# Side-chain changes in a minibinder against ribosomal protein S6

The target is 30S ribosomal protein S6 from Xanthomonadaceae.

Target sequence: MANYQIALFTFTLSGDRSIGPTALTELWMRACGTSDVGVDRKESHREGRPVYTLYASRNLADLQGVETRLRTLLESAHLNASISPVYR

Starting binder sequence: SRRERERIKLKYLKRELKKFDPKSELGKRMLRIYLSAKKMYKKGIGGDDAMEWLVLIAKKIKELQ

Here is the predicted structure of the unmutated complex.
Amino acid sequence: MANYQIALFTFTLSGDRSIGPTALTELWMRACGTSDVGVDRKESHREGRPVYTLYASRNLADLQGVETRLRTLLESAHLNASISPVYR
Amino acid sequence: SRRERERIKLKYLKRELKKFDPKSELGKRMLRIYLSAKKMYKKGIGGDDAMEWLVLIAKKIKELQ
């Protein structure tokens, strides 16, 4: 069974806040309702903030509900995130 | 201690780097990851979160091999 993931959201955090990969994976699993997820972080080469990327199955249902839970969970963790969908 | 945890992560990255073809794109990416971690370690400017991200990315690259 092929198990492939696509990028669904990116976000940055305001201020000097950061989140580690373990905490982010747990948060993202809660938002998706599945453990079939992935996380990534890319450093900026200039003065920009790191960009976090959230991956899940292309078959993930209810993306609007997932996004709402993601926002709620980040807010509950006191993380002020600028979230953008990754799609076209 | 934090210094020792960082040393362990650096050893892991060095070991994983050696498993890649140095001329391949994955090998080149692994080299950049290792050099970043080594620079952080030598200058004492690393954080556990930053090193953990590098280790996680290295594990993902290994899965592509």

All structures and effects on binding here are computed rather than measured, and reflect how a structure prediction model judges the interface.

## 1. P22K + L31R + E52D + A58L

Binder Glu52, in helix 3, rests against target Pro21, while the other three positions make no steady target contact. What happens when Glu52 is shortened and those three are replaced?

Result: Computed binding is about the same, so the starting design remains the incumbent, the best so far and the basis for the next mutant. Binder Asp52 still meets target Pro21, suggesting that either acid can serve this contact.

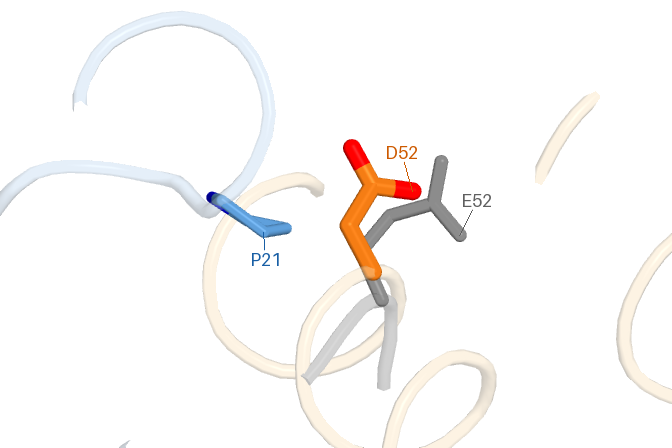
Binder change E52D is shown beside target Pro21, with the old side chain gray, the new one orange and target residues blue. In every panel, a dashed line is a polar contact in that particular model; the text goes by what most predictions agree on, which may be fewer bonds.

## 2. E52D + L56Y

Binder Glu52 and Leu56, a turn apart in helix 3, both lie against target Pro21. How does the shorter acid fare alongside an aromatic ring?

Result: This mutant is a far better predicted binder and becomes the incumbent. The pose shifts, both residues keep touching target Pro21, and binder Tyr56 also reaches target Val39. The broader ring may cover this nonpolar patch more fully, though neither change is tested alone.

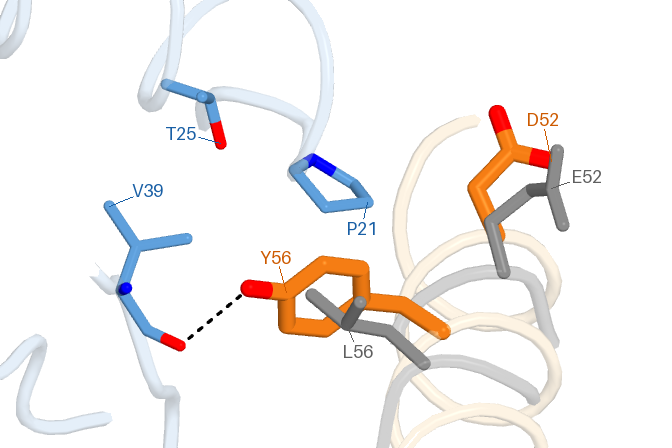
Binder changes L56Y + E52D appear with target Pro21, Thr25 and Val39.

## 3. F20M + I33P + S36E + I57K

Binder Ile57, in helix 3, grazes target Asp40 and Arg41. Binder Phe20, in a loop, and Ile33 and Ser36, in helix 2, have no lasting target contact. What does replacing all four do?

Result: Computed binding goes down. In a shifted pose, binder Lys57 forms a salt bridge with target Asp40, and both Lys57 and the binder's Gly46 backbone hydrogen-bond to target Arg41. These gains do not explain the decline; proline may disrupt helix 2.

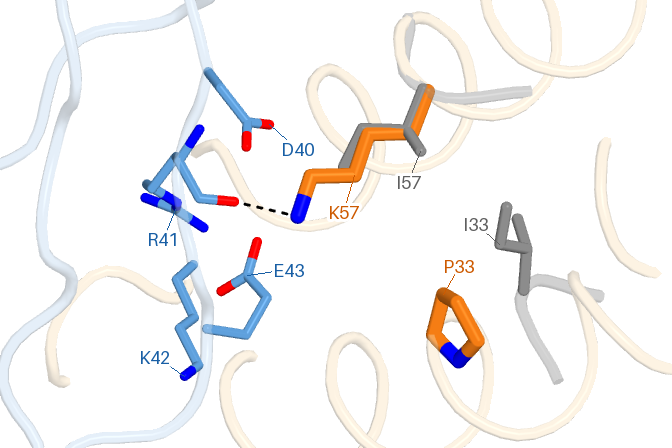
Binder changes I57K + I33P are drawn with target Asp40, Arg41, Lys42 and Glu43.

## 4. D49L + W53Q

In the incumbent's helix 3, Asp49 hydrogen-bonds to target Ser18 and the backbone of Ile19 and Gly20. Binder Trp53 bonds to the target's Ile19 backbone and nestles among its Gly20, Pro21, Leu24, Val39, Asp40, Arg41 and Tyr52. How do leucine and glutamine compare?

Result: The pair is expected to reduce affinity greatly, and no reliable bound arrangement emerges. Leucine's side chain cannot hydrogen-bond and glutamine lacks the broad indole ring, so either loss could be responsible.

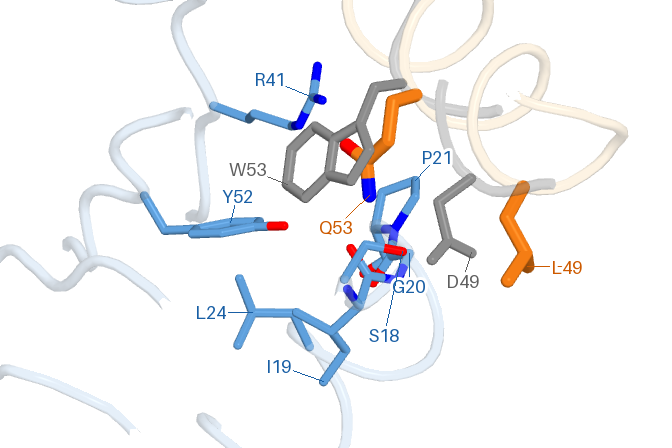
Binder changes W53Q + D49L are overlaid on the incumbent's pose near target Ser18 to Pro21, Leu24, Arg41 and Tyr52.

## 5. D49V + W53Y

Binder Asp49 holds the target's Ser18 to Gly20 loop, and binder Trp53 spans from that loop to the target's strands. What if the first turns nonpolar while the second stays aromatic?

Result: The mutant is a much poorer predicted binder and cannot be placed with confidence. Valine offers the loop no polar group, and tyrosine may fill the tryptophan's site incompletely.

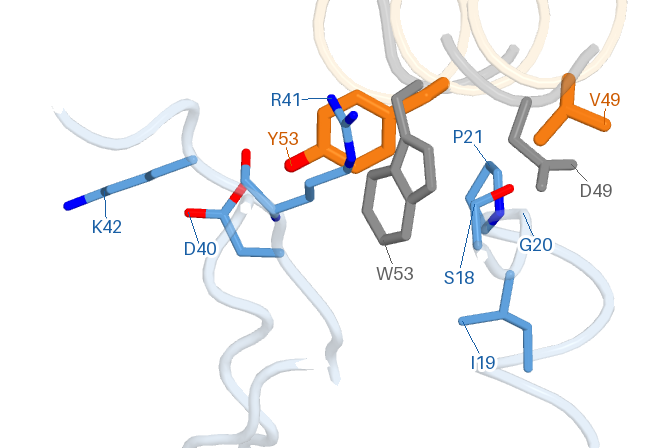
Binder changes W53Y + D49V are laid onto the incumbent's pose beside target Ser18 to Pro21 and Asp40 to Lys42.

## 6. D49Q + D52R + Y56L + I57D

Binder Asp49 bonds to the target loop, Asp52 and Tyr56 share target Pro21, Tyr56 also meets target Val39, and Ile57 brushes target Asp40 and Arg41. What follows from rearranging the charges along this face?

Result: Computed binding drops steeply. The binder sits differently, with its Arg52 and Asp57 forming salt bridges to target Asp40 and Arg41, respectively. Binder Gln49 leaves the loop, Leu56 loses steady contact and Arg52 nears the like-charged target Lys42. The new ion pairs apparently cannot compensate.

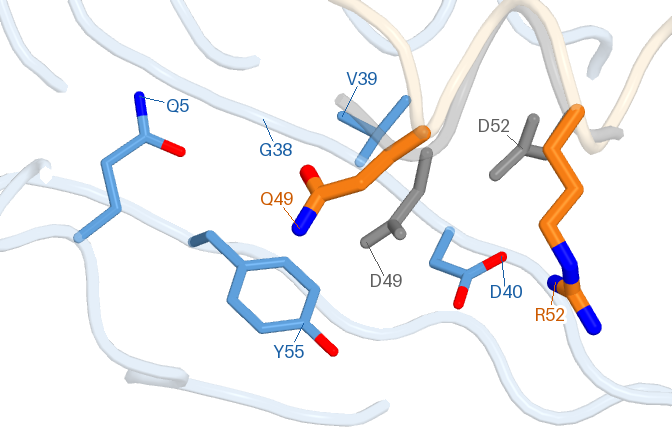
Binder changes D49Q + D52R appear with target Gln5, Gly38 to Asp40 and Tyr55, the old binder laid onto the new pose.

## 7. D49E + I57M

Binder Asp49 hydrogen-bonds to the target loop, while Ile57 only skims target Asp40 and Arg41. How do longer side chains of similar chemistry perform?

Result: They are expected to reduce affinity. Binder Glu49 keeps the loop bonds and Met57 grazes target Asp40, so the contacts offer little explanation. More flexible side chains may cost more to hold in place.

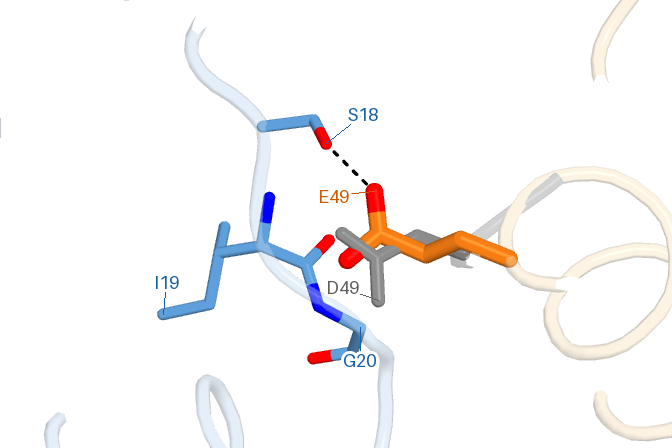
Binder change D49E is shown against target Ser18, Ile19 and Gly20.

## 8. K42E + I57K

Binder Lys42, in helix 2, has no steady target contact, and Ile57 lightly touches target Asp40 and Arg41. What comes of reversing one charge and adding another?

Result: Computed binding goes up, making this the incumbent. Binder Lys57 forms a salt bridge with target Asp40 and bonds to the target's Arg41 backbone, while binder Asp48 gains a backbone hydrogen bond with target Ser18. Lys57 plausibly helps, which would point to its companion changes as the trouble in mutant 3.

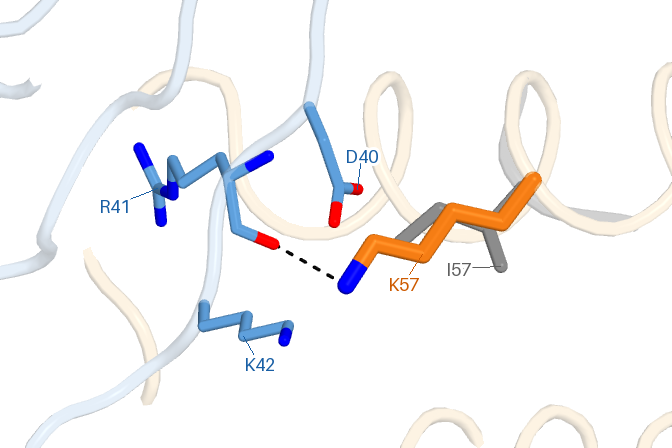
Binder change I57K appears beside target Asp40, Arg41 and Lys42.

## 9. A50D + K57Y

Binder Ala50, in helix 3, just reaches target Arg41, and Lys57 engages target Asp40 and the Arg41 backbone. What do an acid and a tyrosine bring?

Result: Predicted binding is essentially level, and the incumbent stays. Binder Asp50 pairs with target Arg41, and Tyr57 hydrogen-bonds to both of the lysine's partners. These gains may balance the loss of the lysine's salt bridge and binder Asp48's backbone bond.

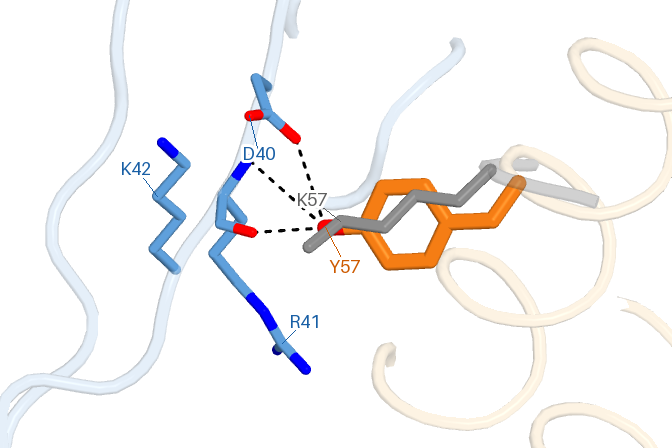
Binder change K57Y is drawn with target Asp40, Arg41 and Lys42.

## 10. D48H + W53Y + Y56E + K57D

Binder Asp48 has a backbone bond with target Ser18, Trp53 lies between the target's loop and strands, Tyr56 covers target Pro21 and Val39, and Lys57 pairs with target Asp40. How does replacing all four play out?

Result: This is a far poorer predicted binder. The pose shifts, binder Tyr53 misses target Leu24 and Val39, Glu56 also misses Val39, and binder Asp57 sits near target Asp40. Thinner packing and charge repulsion probably both contribute.

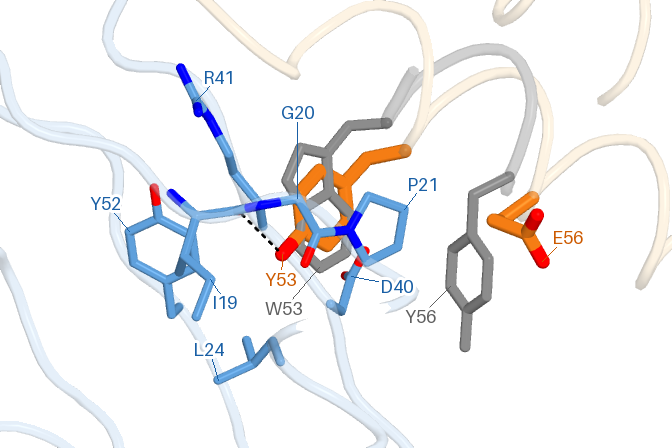
Binder changes W53Y + Y56E appear among target Ile19 to Pro21, Leu24, Asp40, Arg41 and Tyr52.

## 11. D48S + D52P + W53S + E63D

In binder helix 3, Asp48 bonds to target Ser18, Asp52 touches target Pro21, Trp53 fills the central site and Glu63 has no steady target partner. What is the effect of two serines, a proline and a shorter acid?

Result: Computed binding falls sharply, leaving no trustworthy pose. Serine would leave the tryptophan's site largely empty, and proline could distort the binding helix.

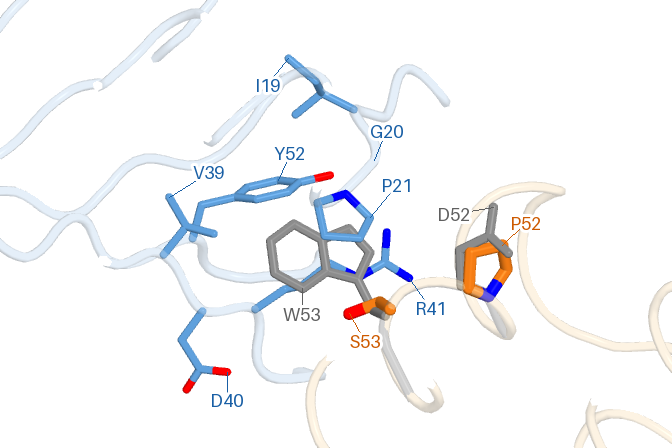
Binder changes W53S + D52P are superimposed on the incumbent's pose with target Ile19 to Pro21, Val39 to Arg41 and Tyr52.

## 12. K57I + L64S

Binder Lys57 bonds to target Asp40 and Arg41, whereas Leu64, near the end of helix 3, makes no lasting target contact. What happens when isoleucine returns, accompanied by a serine?

Result: The changes are expected to reduce affinity. Binder Ile57 merely brushes the lysine's partners, and Asp49 loses its bond to the target's Ile19 backbone. This fits a useful role for Lys57, although L64S may also matter.

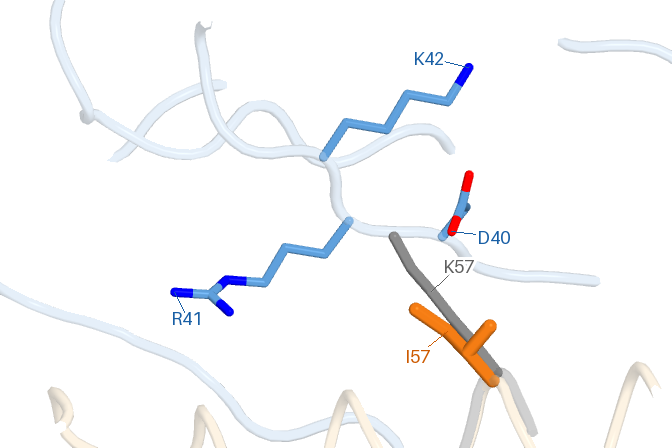
Binder change K57I is shown near target Asp40, Arg41 and Lys42.

## 13. D48L + K57R

Binder Asp48 makes a backbone bond with target Ser18, and Lys57 pairs with target Asp40. What if the first becomes nonpolar and the second stays positive?

Result: The mutant is a poorer predicted binder. Binder Arg57 reproduces the lysine's interactions, but Leu48 no longer holds target Ser18. That loss may be the cause, though a cost from the bulkier arginine cannot be excluded.

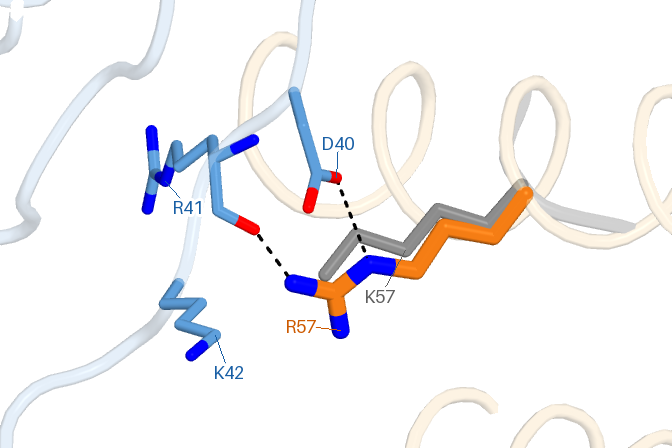
Binder change K57R appears with target Asp40, Arg41 and Lys42.

## 14. E6F + F20M + I45E + K57F

Binder Lys57 makes polar bonds to target Asp40 and Arg41. Binder Glu6, in helix 1, and loop residues Phe20 and Ile45 lack steady target contacts. How does a nonpolar ring at 57 fare with these three replaced?

Result: Computed binding rises, and this mutant takes over as incumbent. Binder Phe57 lies against target Arg41, and Asp49 gains a bond to the target's Gly20 backbone, while Asp48 loses its bond to target Ser18. Aromatic packing against arginine may substitute for the salt bridge, but the other changes could share the credit.

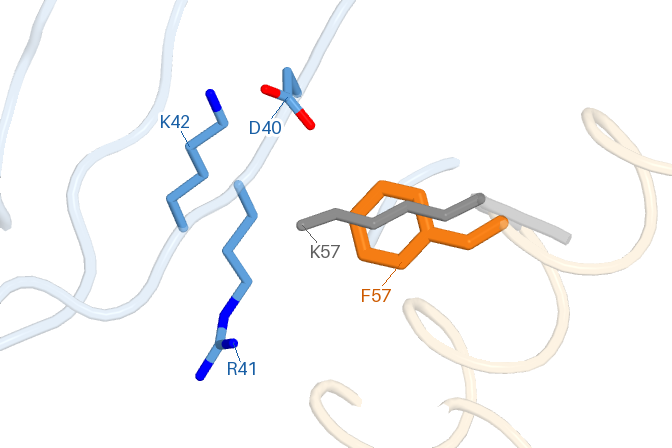
Binder change K57F is drawn beside target Asp40, Arg41 and Lys42.

## 15. D49M + D52E

Binder Asp49 hydrogen-bonds to target Ser18 and the Gly20 backbone, and Asp52 rests on target Pro21. What do methionine and a longer acid do here?

Result: They are expected to reduce affinity substantially. Both positions keep their packing, but binder Met49 makes none of the hydrogen bonds. Since the two acids at 52 appear comparable in mutant 1, the lost bonds are the likelier cause.

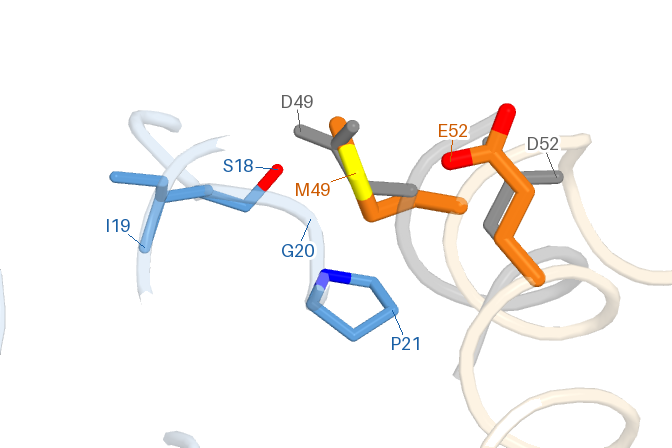
Binder changes D49M + D52E appear along target Ser18, Ile19, Gly20 and Pro21.

## 16. A50L + F57Y

Binder Ala50 grazes target Arg41, and Phe57 leans on the same residue. What difference do extra bulk and a hydroxyl make?

Result: Computed binding holds roughly steady, so the incumbent is kept. Binder Leu50 still only skims target Arg41, while Tyr57 hydrogen-bonds to target Asp40 and the Arg41 backbone. These bonds seem worth about as much as phenylalanine's packing.

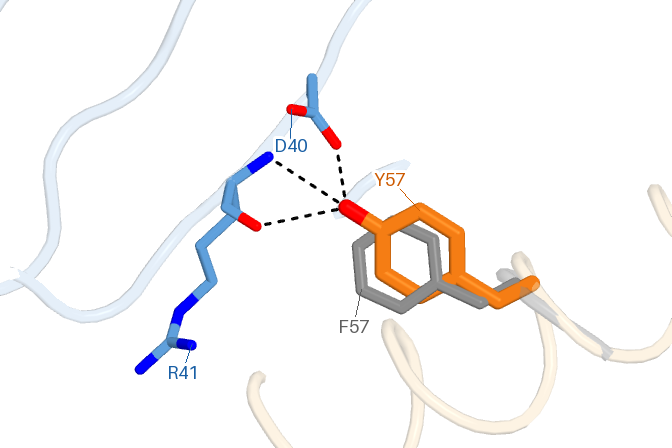
Binder change F57Y is shown with target Asp40 and Arg41.

## 17. D52S + W53F

Binder Asp52 touches target Pro21, and Trp53 fills the central site while bonding to the target's Ile19 backbone. How do serine and a plain phenyl ring compare?

Result: This mutant is a much poorer predicted binder, with no dependable placement. Phenylalanine is smaller and lacks the indole NH, which probably costs both packing and a hydrogen bond. D52S may add to the loss.

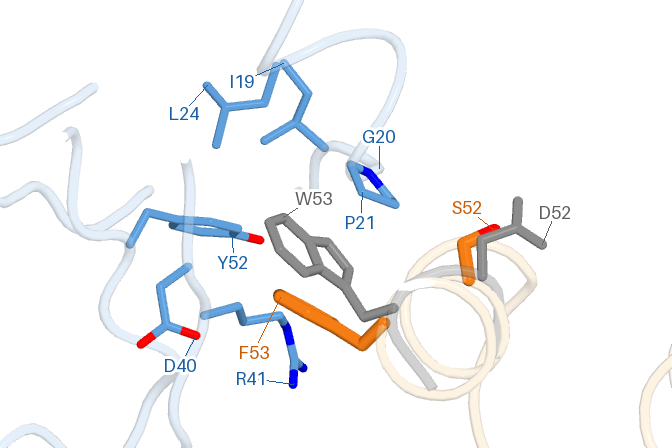
Binder changes W53F + D52S are overlaid on the incumbent's pose near target Ile19 to Pro21, Leu24, Asp40, Arg41 and Tyr52.

## The final design and what the target wants

Mutant 14 is the best overall and a far better predicted binder than the start, with a confidently modelled interface. Relative to the start, it carries E6F + F20M + K42E + I45E + E52D + L56Y + I57F.

Final sequence: SRRERFRIKLKYLKRELKKMDPKSELGKRMLRIYLSAKKMYEKGEGGDDAMDWLVYFAKKIKELQ

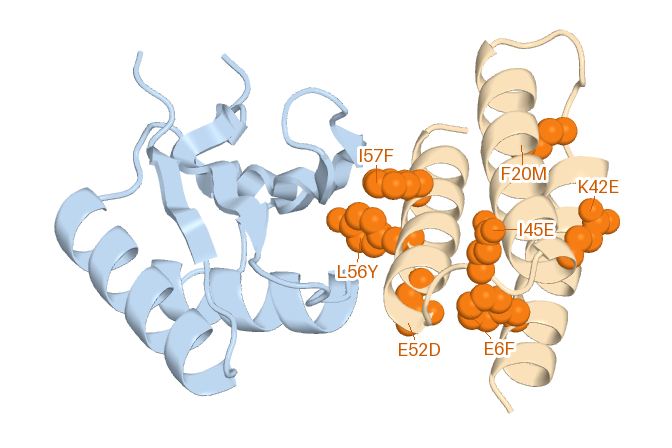
The final complex shows the target in pale blue and the binder in pale orange, with side chains that differ from the start as orange spheres.

The predictions favor an interface carried by binder positions 49, 52, 53, 56 and 57, along one face of helix 3. At 53 they favor tryptophan, which bonds to the target's Ile19 backbone while reaching its Leu24, Val39 and Tyr52. Every mutant replacing it fares far worse, although each carries other changes. At 49 they favor aspartate, a short hydrogen-bond acceptor for the target's Ser18 to Gly20 loop.

Binder Asp52 and Tyr56 are favored as a pair, covering target Pro21 and Val39. Position 57 is more permissive: lysine can pair with target Asp40, while phenylalanine or tyrosine can engage target Arg41.

The predictions argue against smaller residues at 53, nonpolar or longer ones at 49, acids at 57 near target Asp40, and prolines within helices. They also disfavor added salt bridges that come at the expense of the loop hydrogen bonds and aromatic packing.